The target is a helix-turn-helix domain-containing protein from Bacillales.

Target sequence: MSKNYSFNSKEDFIKLVQTEILTSSEVLEELQISRQSLNSLVKRGKLVPIKELPRDRMFLREDVEARKEAAKELHAKYRPYDE

Starting nanobody, numbered sequentially along the chain: EVQLVESGGGVVQPGGSLRLSCAASGFTFSRFAMYWYRQAAGIERELIASIYSVGATLYVDSVKGRFTISRDNSENTMYLQMNSLRAEDTGLYYCARSNGRRIPLPGDNLDEYYYWGQGTLVTVSS

Predicted starting complex, target first:
């Protein structure tokens, strides 16, 4: 039923939060997109935030990295000469 | 395409050790968290360990102190060192990576949220 999970240390927990949790601004930089594009991705369910804040969102890096994979395929498909 | 291939399973006596490997390809391995799951007969898959790009690790309490997850980003390989094995550790062991859809919620089918390997069988026989 319920499972308990443990970190090795407080330092590992802090490192995980610092690297694996991204704000909207960090996502814009990571994906090289506008805020309008990010809002569209969220609205369409293509990138799902883990937390909503009054003026921001938080995302998991693994979801953002998978989005980078999808964006590379889309860019190559529609704009091959930009490569 | 994302591919994950587990190896290193086998038959061991209680108290024995095994080292599992997960060879990854088709993605930038160093950028992704990687997971070990196991599945005993008649039971849903259980997350047992996670390792993140910065090396932080998580373990389910039933394996903590006995199992060690690690990764070698230069070889695109994740490992699970299993010591002090018990009969209840018997099962299929899978490596996994998120497919980026979202965090699965209770009741979700995990198959829709991860890329999986084929599994490697670990049998701890008394």
């Amino acid at each position: 039923m319920s499972k308990n999970y443990s970190f090795n240390s407080k330092e590992d927990f802090i490192k995980l939060v610092q690297t694996e949790i991204l704000t909207s601004s960090e996502v814009l930089e990571e994906l090289q997109i506008s805020r309008q594009s990010l809002n569209s991705l969220v609205k369409r369910g293509k990138l799902v935030p883990i937390k909503e804040l009054p003026r921001d969102r938080m995302f998991l890096r693994e979801d953002v990295e998978a989005r980078k994979e999808a964006a590379k395929e889309l860019h190559a498909k529609y704009r091959p000469y930009d490569e | 395409e994302v591919q994950l291939v587990e190896s290193g399973g086998g038959v061991v006596q209680p108290g024995g050790s095994l080292r599992l490997s997960c060879a990854a390809s088709g993605f930038t391995f160093s950028r992704f968290a990687m997971y070990w799951y196991r599945q005993a007969a008649g039971i849903e898959r259980e997350l047992i360990a996670s390792i993140y790009s910065v090396g932080a690790t998580l373990y389910v309490d039933s394996v903590k102190g006995r199992f060690t997850i690690s990764r070698d980003n230069s070889e695109n390989t994740m490992y699970l060192q299993m010591n002090s094995l018990r009969a209840e550790d018997t099962g299929l062991y899978y490596c996994a990576r998120s497919n980026g859809r979202r965090i699965p919620l209770p009741g979700d089918n995990l198959d829709e949220y991860y890329y999986w390997g084929q599994g490697t069988l670990v049998t701890v026989s008394s």

All the structures and changes in binding described here are computed predictions, and none has been measured.

## Mutant 1: S53H/S98H

With S53H/S98H, predicted affinity is much lower than for the starting design, which serves as the first reference. In that design, S53 in CDR2 hydrogen bonds to target E20, and S98 in CDR3 rests against target E62. The mutant cannot be placed reliably on the target, so there are no histidine contacts to inspect. A rigid ring may fit poorly at either site, but the effects of the two substitutions cannot be separated.

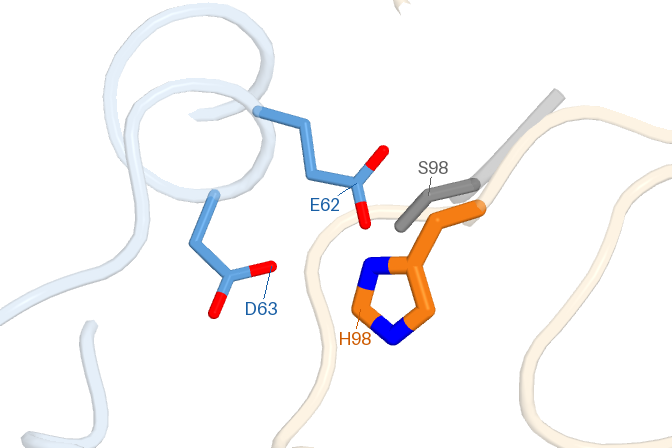
S98H near target E62 and D63, with the old side chain in gray, the new one in orange and target residues in blue. The close-ups each come from a single predicted structure, whose polar contacts are dashed; a bond that most other predictions lack is treated as absent in the text.

## Mutant 2: Y52F

Y52F lowers predicted affinity. This CDR2 tyrosine lies against target L16 and E20, and phenylalanine keeps its ring while dropping its hydroxyl. A ring with a polar tip plausibly suits a surface that is part hydrocarbon and part acid. That is only an inference, since the hydroxyl has no identified hydrogen bond to the target and the mutant's binding mode is uncertain.

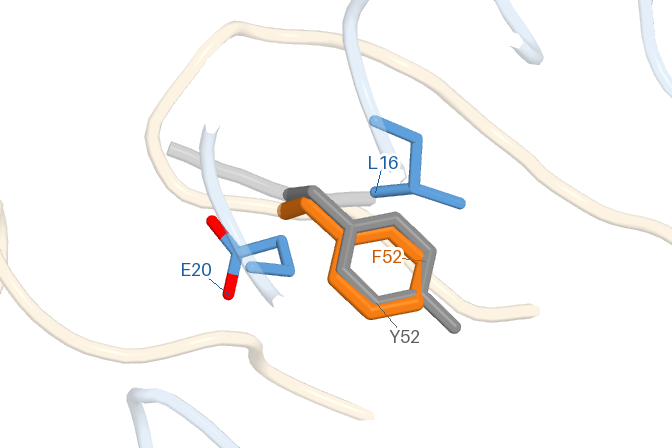
Y52F beside target L16 and E20.

## Mutant 3: G100W

Predicted affinity falls sharply with G100W. G100 in CDR3 only grazes target E62, D63 and A66, and the tryptophan version gives no trustworthy complex. A lightly contacting glycine can look like spare room, but there may be no space for a side chain, or the loop may need backbone angles that other residues adopt poorly.

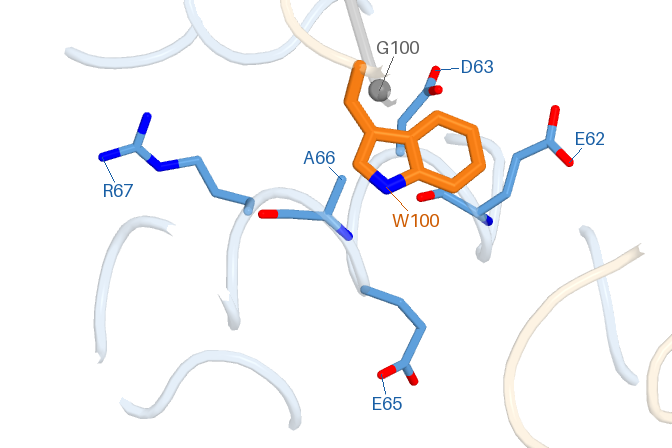
G100W overlaid on the reference pose, with target E62, D63, E65, A66 and R67.

## Mutant 4: A56V

A56V raises predicted affinity and becomes the reference. The CDR2 alanine touches target D12 and L16, and valine keeps both while also reaching K15 on the same helix. Its extra methyl groups probably cover more of the leucine and of the hydrocarbon stem of the lysine. The hydrogen bond from binder S53 to target E20 disappears, but the mutant comes out ahead regardless.

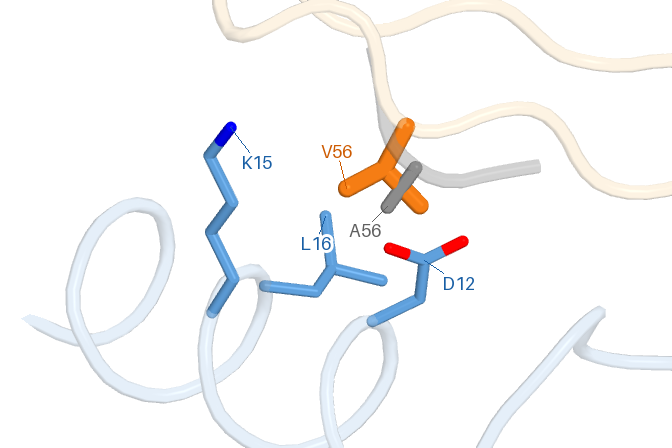
A56V against target D12, K15 and L16.

## Mutant 5: R102G

R102G leaves predicted affinity about the same, and the reference keeps its arginine. That CDR3 side chain leans on target V48, whereas glycine gives up the contact and just brushes target D63. Removing so much with so little effect suggests that this contact contributes little.

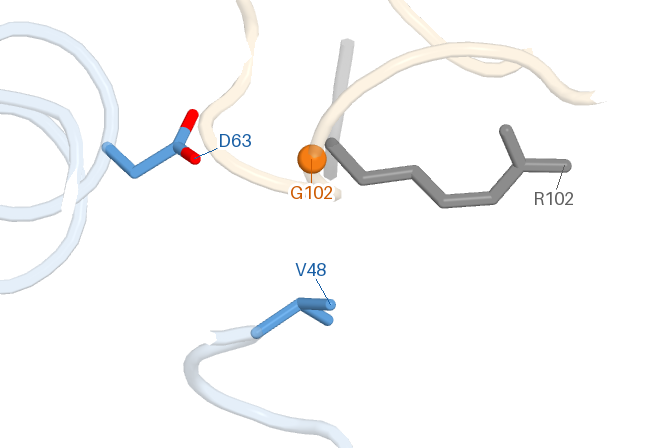
R102G with target V48 and D63.

## Mutant 6: Y35V/G100K

The pair Y35V/G100K has far lower predicted affinity. Y35 in CDR1 hydrogen bonds to target E62, which a valine side chain cannot do. Lysine at binder position 100 might seem a match for target E62 and D63, but like tryptophan it puts a side chain where there was none. No dependable bound arrangement emerges, and either substitution or both could be responsible.

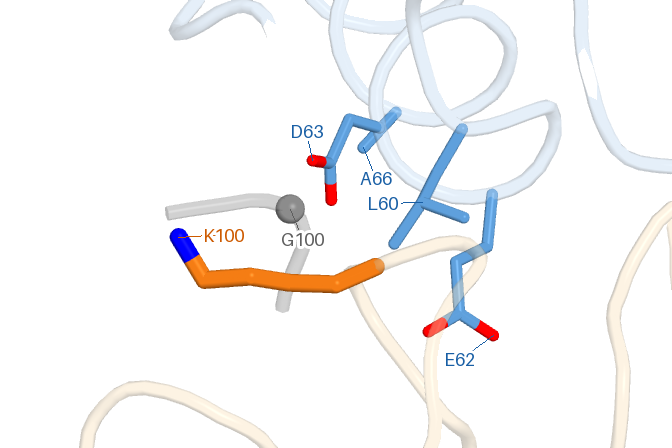
G100K superimposed on the reference pose, near target L60, E62, D63 and A66.

## Mutant 7: P106I

Predicted affinity is lower with P106I. Neither proline nor isoleucine at this CDR3 position stays in contact with the target, so the contacts do not explain the result. Proline restricts the backbone, and one possibility is that it helps hold the loop in shape.

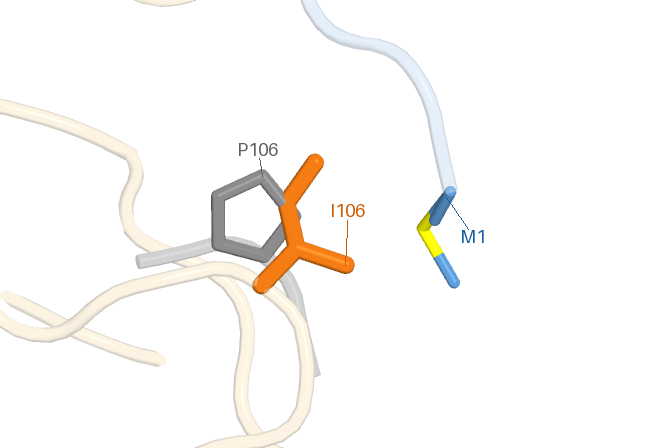
P106I, shown with target M1.

## Mutant 8: L58I

L58I gives higher predicted affinity and joins A56V in the reference. Leucine at this CDR2 position sits against target F7, while isoleucine meets both Y5 and F7 in the target's N-terminal loop. The two isomers differ in where they branch, so the gain probably comes from a closer fit to the aromatic rings. Binder R31 also ends up near target R61, a pairing of like charges that does not cancel the benefit.

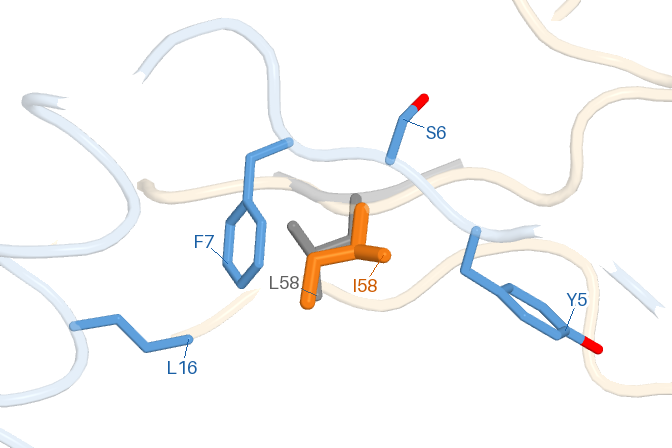
L58I among target Y5, S6, F7 and L16.

## Mutant 9: F32N

F32N brings a large drop in predicted affinity. The CDR1 phenylalanine spreads across target E65, A66 and E69, but asparagine reaches only E65. Elsewhere, binder V56 loses a contact it makes with target F7 in the reference. Even an acidic helix offers nonpolar surface, here an alanine and the glutamate stems, and a broad ring likely covers it much better than a small amide.

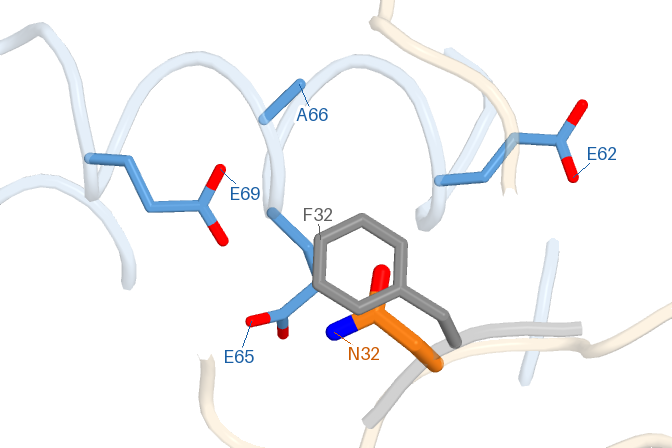
F32N facing target E62, E65, A66 and E69.

## Mutant 10: Y52F/I58L

For Y52F/I58L, predicted affinity is lower than for the reference. Binder F52 touches target L16 and E20 just as tyrosine does, while the return to leucine at 58 keeps target F7 and loses Y5. Both residues were the less favored option when compared singly in mutants 2 and 8, so both may contribute, although only position 58 shows a lost contact.

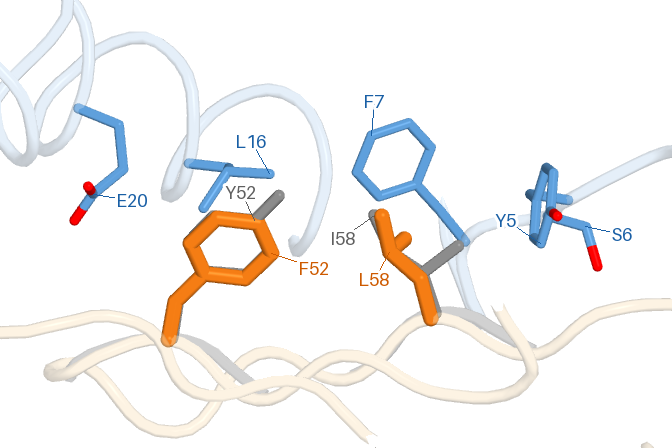
I58L and Y52F with target Y5, S6, F7, L16 and E20.

## Mutant 11: V56P

V56P reduces predicted affinity. In the current reference, binder V56 nestles among target F7, D12, K15 and L16, and proline retains only K15 and L16. As with alanine, less complete coverage of this patch is a likely cause. Proline also removes a backbone NH and may strain CDR2.

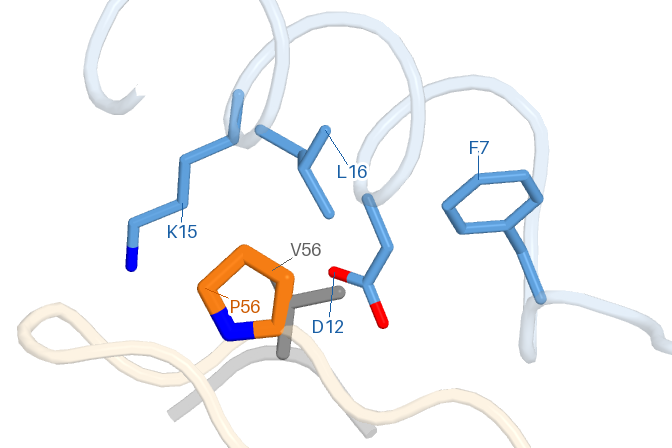
V56P next to target F7, D12, K15 and L16.

## Mutant 12: V54N/R102G

Predicted affinity goes down with V54N/R102G. V54 in CDR2 lies against target K15 and T19, with a backbone hydrogen bond to K15. Asparagine touches and hydrogen bonds to T19 but lets go of K15. Meanwhile, binder G102 forms a backbone hydrogen bond to target D63, and binder K64 trades its hydrogen bond to target S6 for simple contact.

R102G alone made little difference on an earlier reference, so V54N is the likelier cause. A short polar side chain may not recover the cost of shedding its water here.

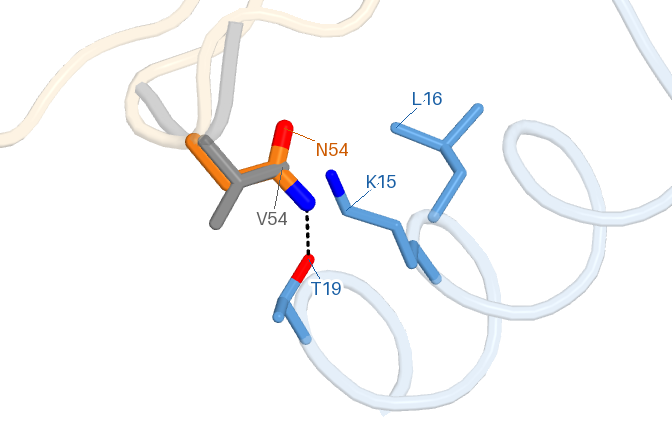
V54N alongside target K15, L16 and T19.

## Mutant 13: F27N

With F27N, predicted affinity is far lower. F27 in CDR1 makes only glancing contact with target E69, too little to explain the loss, and the mutant's position on the target is unresolved. In antibody domains this phenylalanine often tucks inward to support CDR1, so replacing it may disturb how binder R31 and F32 are presented.

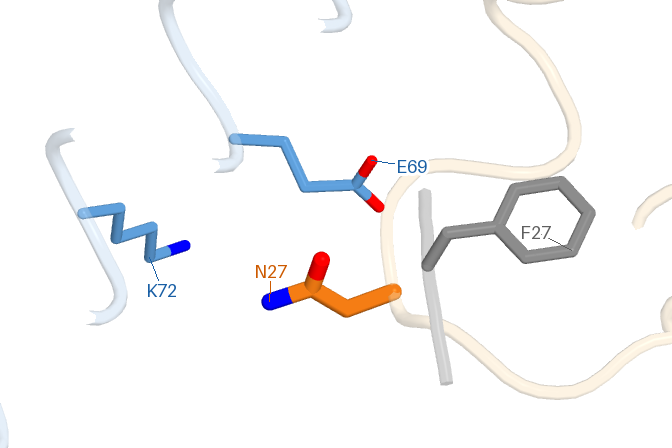
F27N with target E69 and K72.

## Mutant 14: Y59K/S98R

Y59K/S98R has higher predicted affinity, and both substitutions pass into the reference. Position 59 in CDR2 keeps its backbone-to-backbone hydrogen bond with target S6. In CDR3, R98 preserves serine's contact with target E62 and adds salt bridges to E62 and D63. Binder A33 and Y35 also settle against target E62, while binder K64 loses its hydrogen bond to target S6.

A long, positive side chain reaching neighboring acids is the most plausible source of the gain, though neither substitution is tested alone.

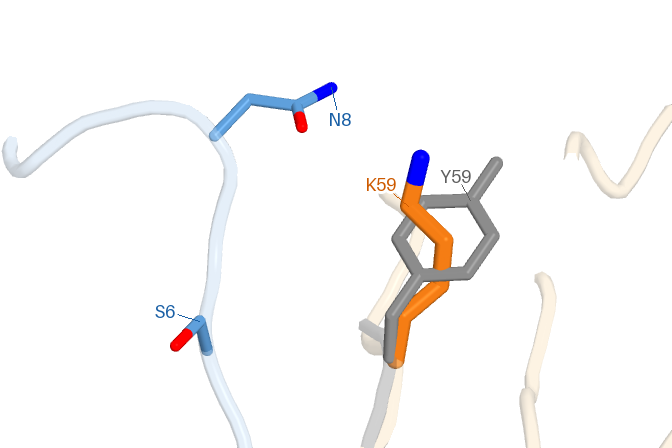
Y59K beside target S6 and N8.

## Mutant 15: K59T

Predicted affinity is essentially unchanged by K59T, so lysine stays. Threonine makes the same main-chain hydrogen bond with target S6, and binder K64 picks up a hydrogen bond to the backbone of target F7. Position 59 appears to work through its backbone, which fits the idea that R98 drives the previous gain.

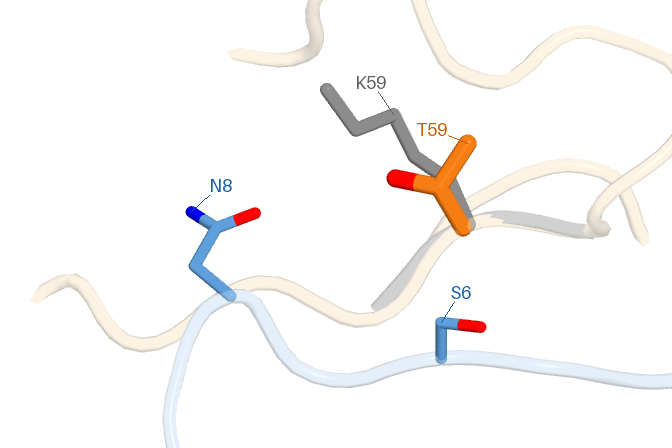
K59T near target S6 and N8.

## Mutant 16: A33L/Y52R

A33L/Y52R sends predicted affinity much lower. In the reference, A33 in CDR1 sits against target E62 and binder Y52 covers target L16 and E20, but the mutant has no convincing modelled complex. Leucine may crowd a site suited to a methyl group, and arginine may be a poor substitute for the ring despite the nearby acid. The loss cannot be assigned to either one.

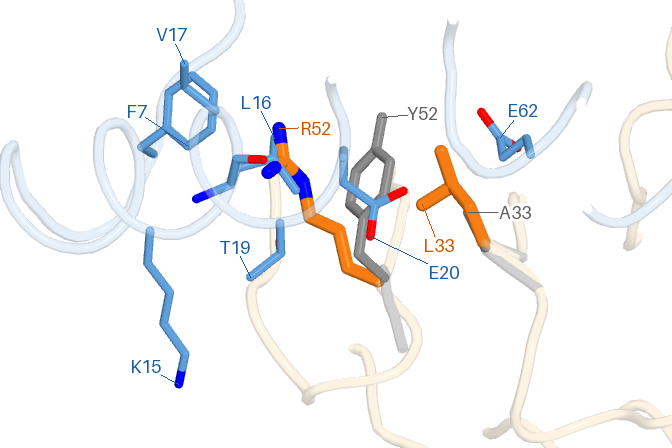
Y52R and A33L laid over the reference pose, with target residues including L16, E20 and E62.

## Mutant 17: V54K

V54K makes no appreciable difference to predicted affinity and is not kept. Lysine maintains the contact with target T19 and has a backbone hydrogen bond to target K15 in place of valine's packing there. Binder S53 gains hydrogen bonds to target E20, while binder A33 loses touch with target E62. These shifts may offset each other, and lysine's hydrocarbon stem may stand in for valine better than asparagine can.

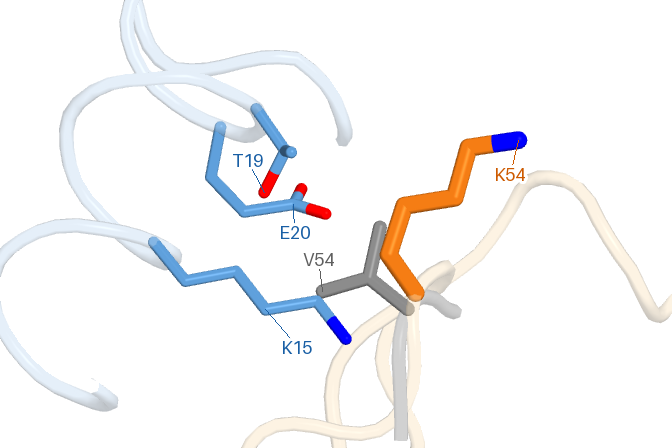
V54K with target K15, T19 and E20.

## Mutant 18: T28M

With T28M, predicted affinity stays about level and the reference is unchanged. T28 in CDR1 only skims target E69, and methionine finds no lasting contact. The position seems to lie at the rim of the interface, where a longer side chain has little to gain or disturb.

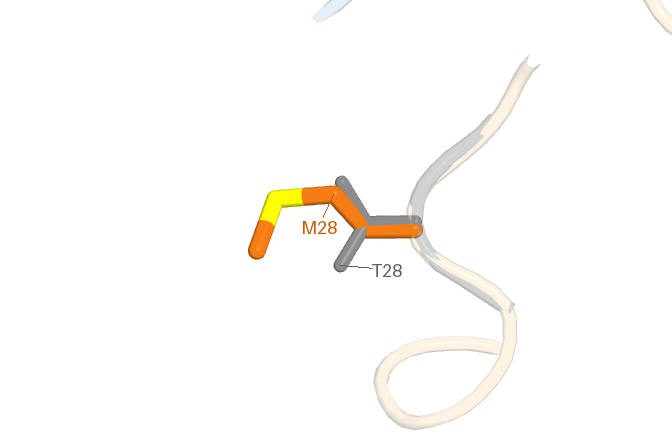
T28M, with no target residue near enough to draw.

## What the predictions favor

The best design in the series is mutant 14, which carries A56V/L58I/Y59K/S98R relative to the start. Its predicted affinity is much higher than the starting design's, and its interface is modelled with confidence.

Final sequence: EVQLVESGGGVVQPGGSLRLSCAASGFTFSRFAMYWYRQAAGIERELIASIYSVGVTIKVDSVKGRFTISRDNSENTMYLQMNSLRAEDTGLYYCARRNGRRIPLPGDNLDEYYYWGQGTLVTVSS

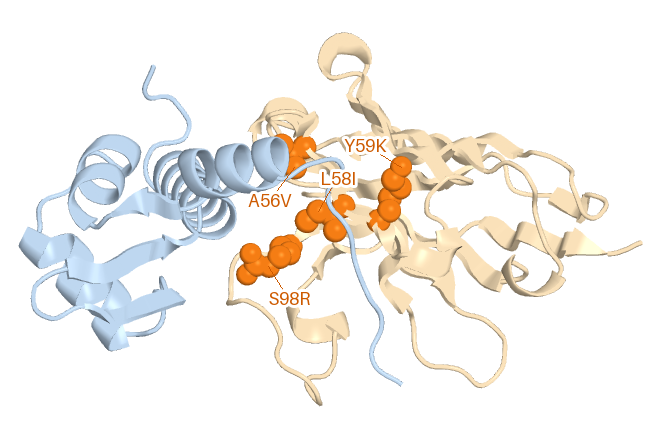
The whole final complex, with the target in pale blue, the binder in pale orange and the side chains that differ from the start as orange spheres.

On the target's N-terminal loop and the helix from D12 to E20, the predictions favor closely fitting, largely nonpolar CDR2 side chains. These are valine at 56 for target F7, D12, K15 and L16, isoleucine at 58 for target Y5 and F7, and tyrosine at 52 for target L16 and E20. Binder L47, K59 and D61 hold the loop through backbone hydrogen bonds, although the framework contacts are not tested by substitution.

On the target's acidic helix from E62 to E69, they favor aromatic rings together with positive charge. Binder F32 lies along the helix, Y35 hydrogen bonds to target E62, and binder R97 and R98 form salt bridges, the former with target E69 and the latter with E62 and D63.

Binder positions 28, 59 and 102 tolerate the single substitutions tried, and 54 accepts lysine as well as valine. The predictions argue against trading F27 or F32 for a small polar residue, removing the Y52 hydroxyl, putting proline at 56, adding bulk at G100 or replacing P106 with isoleucine. S53H, S98H, Y35V, G100K, V54N, A33L and Y52R are suspect too, though each is seen only in a pair. Binder F27, G100 and P106 make little or no contact with the target, yet the predictions favor keeping them, possibly because they shape the loops that do.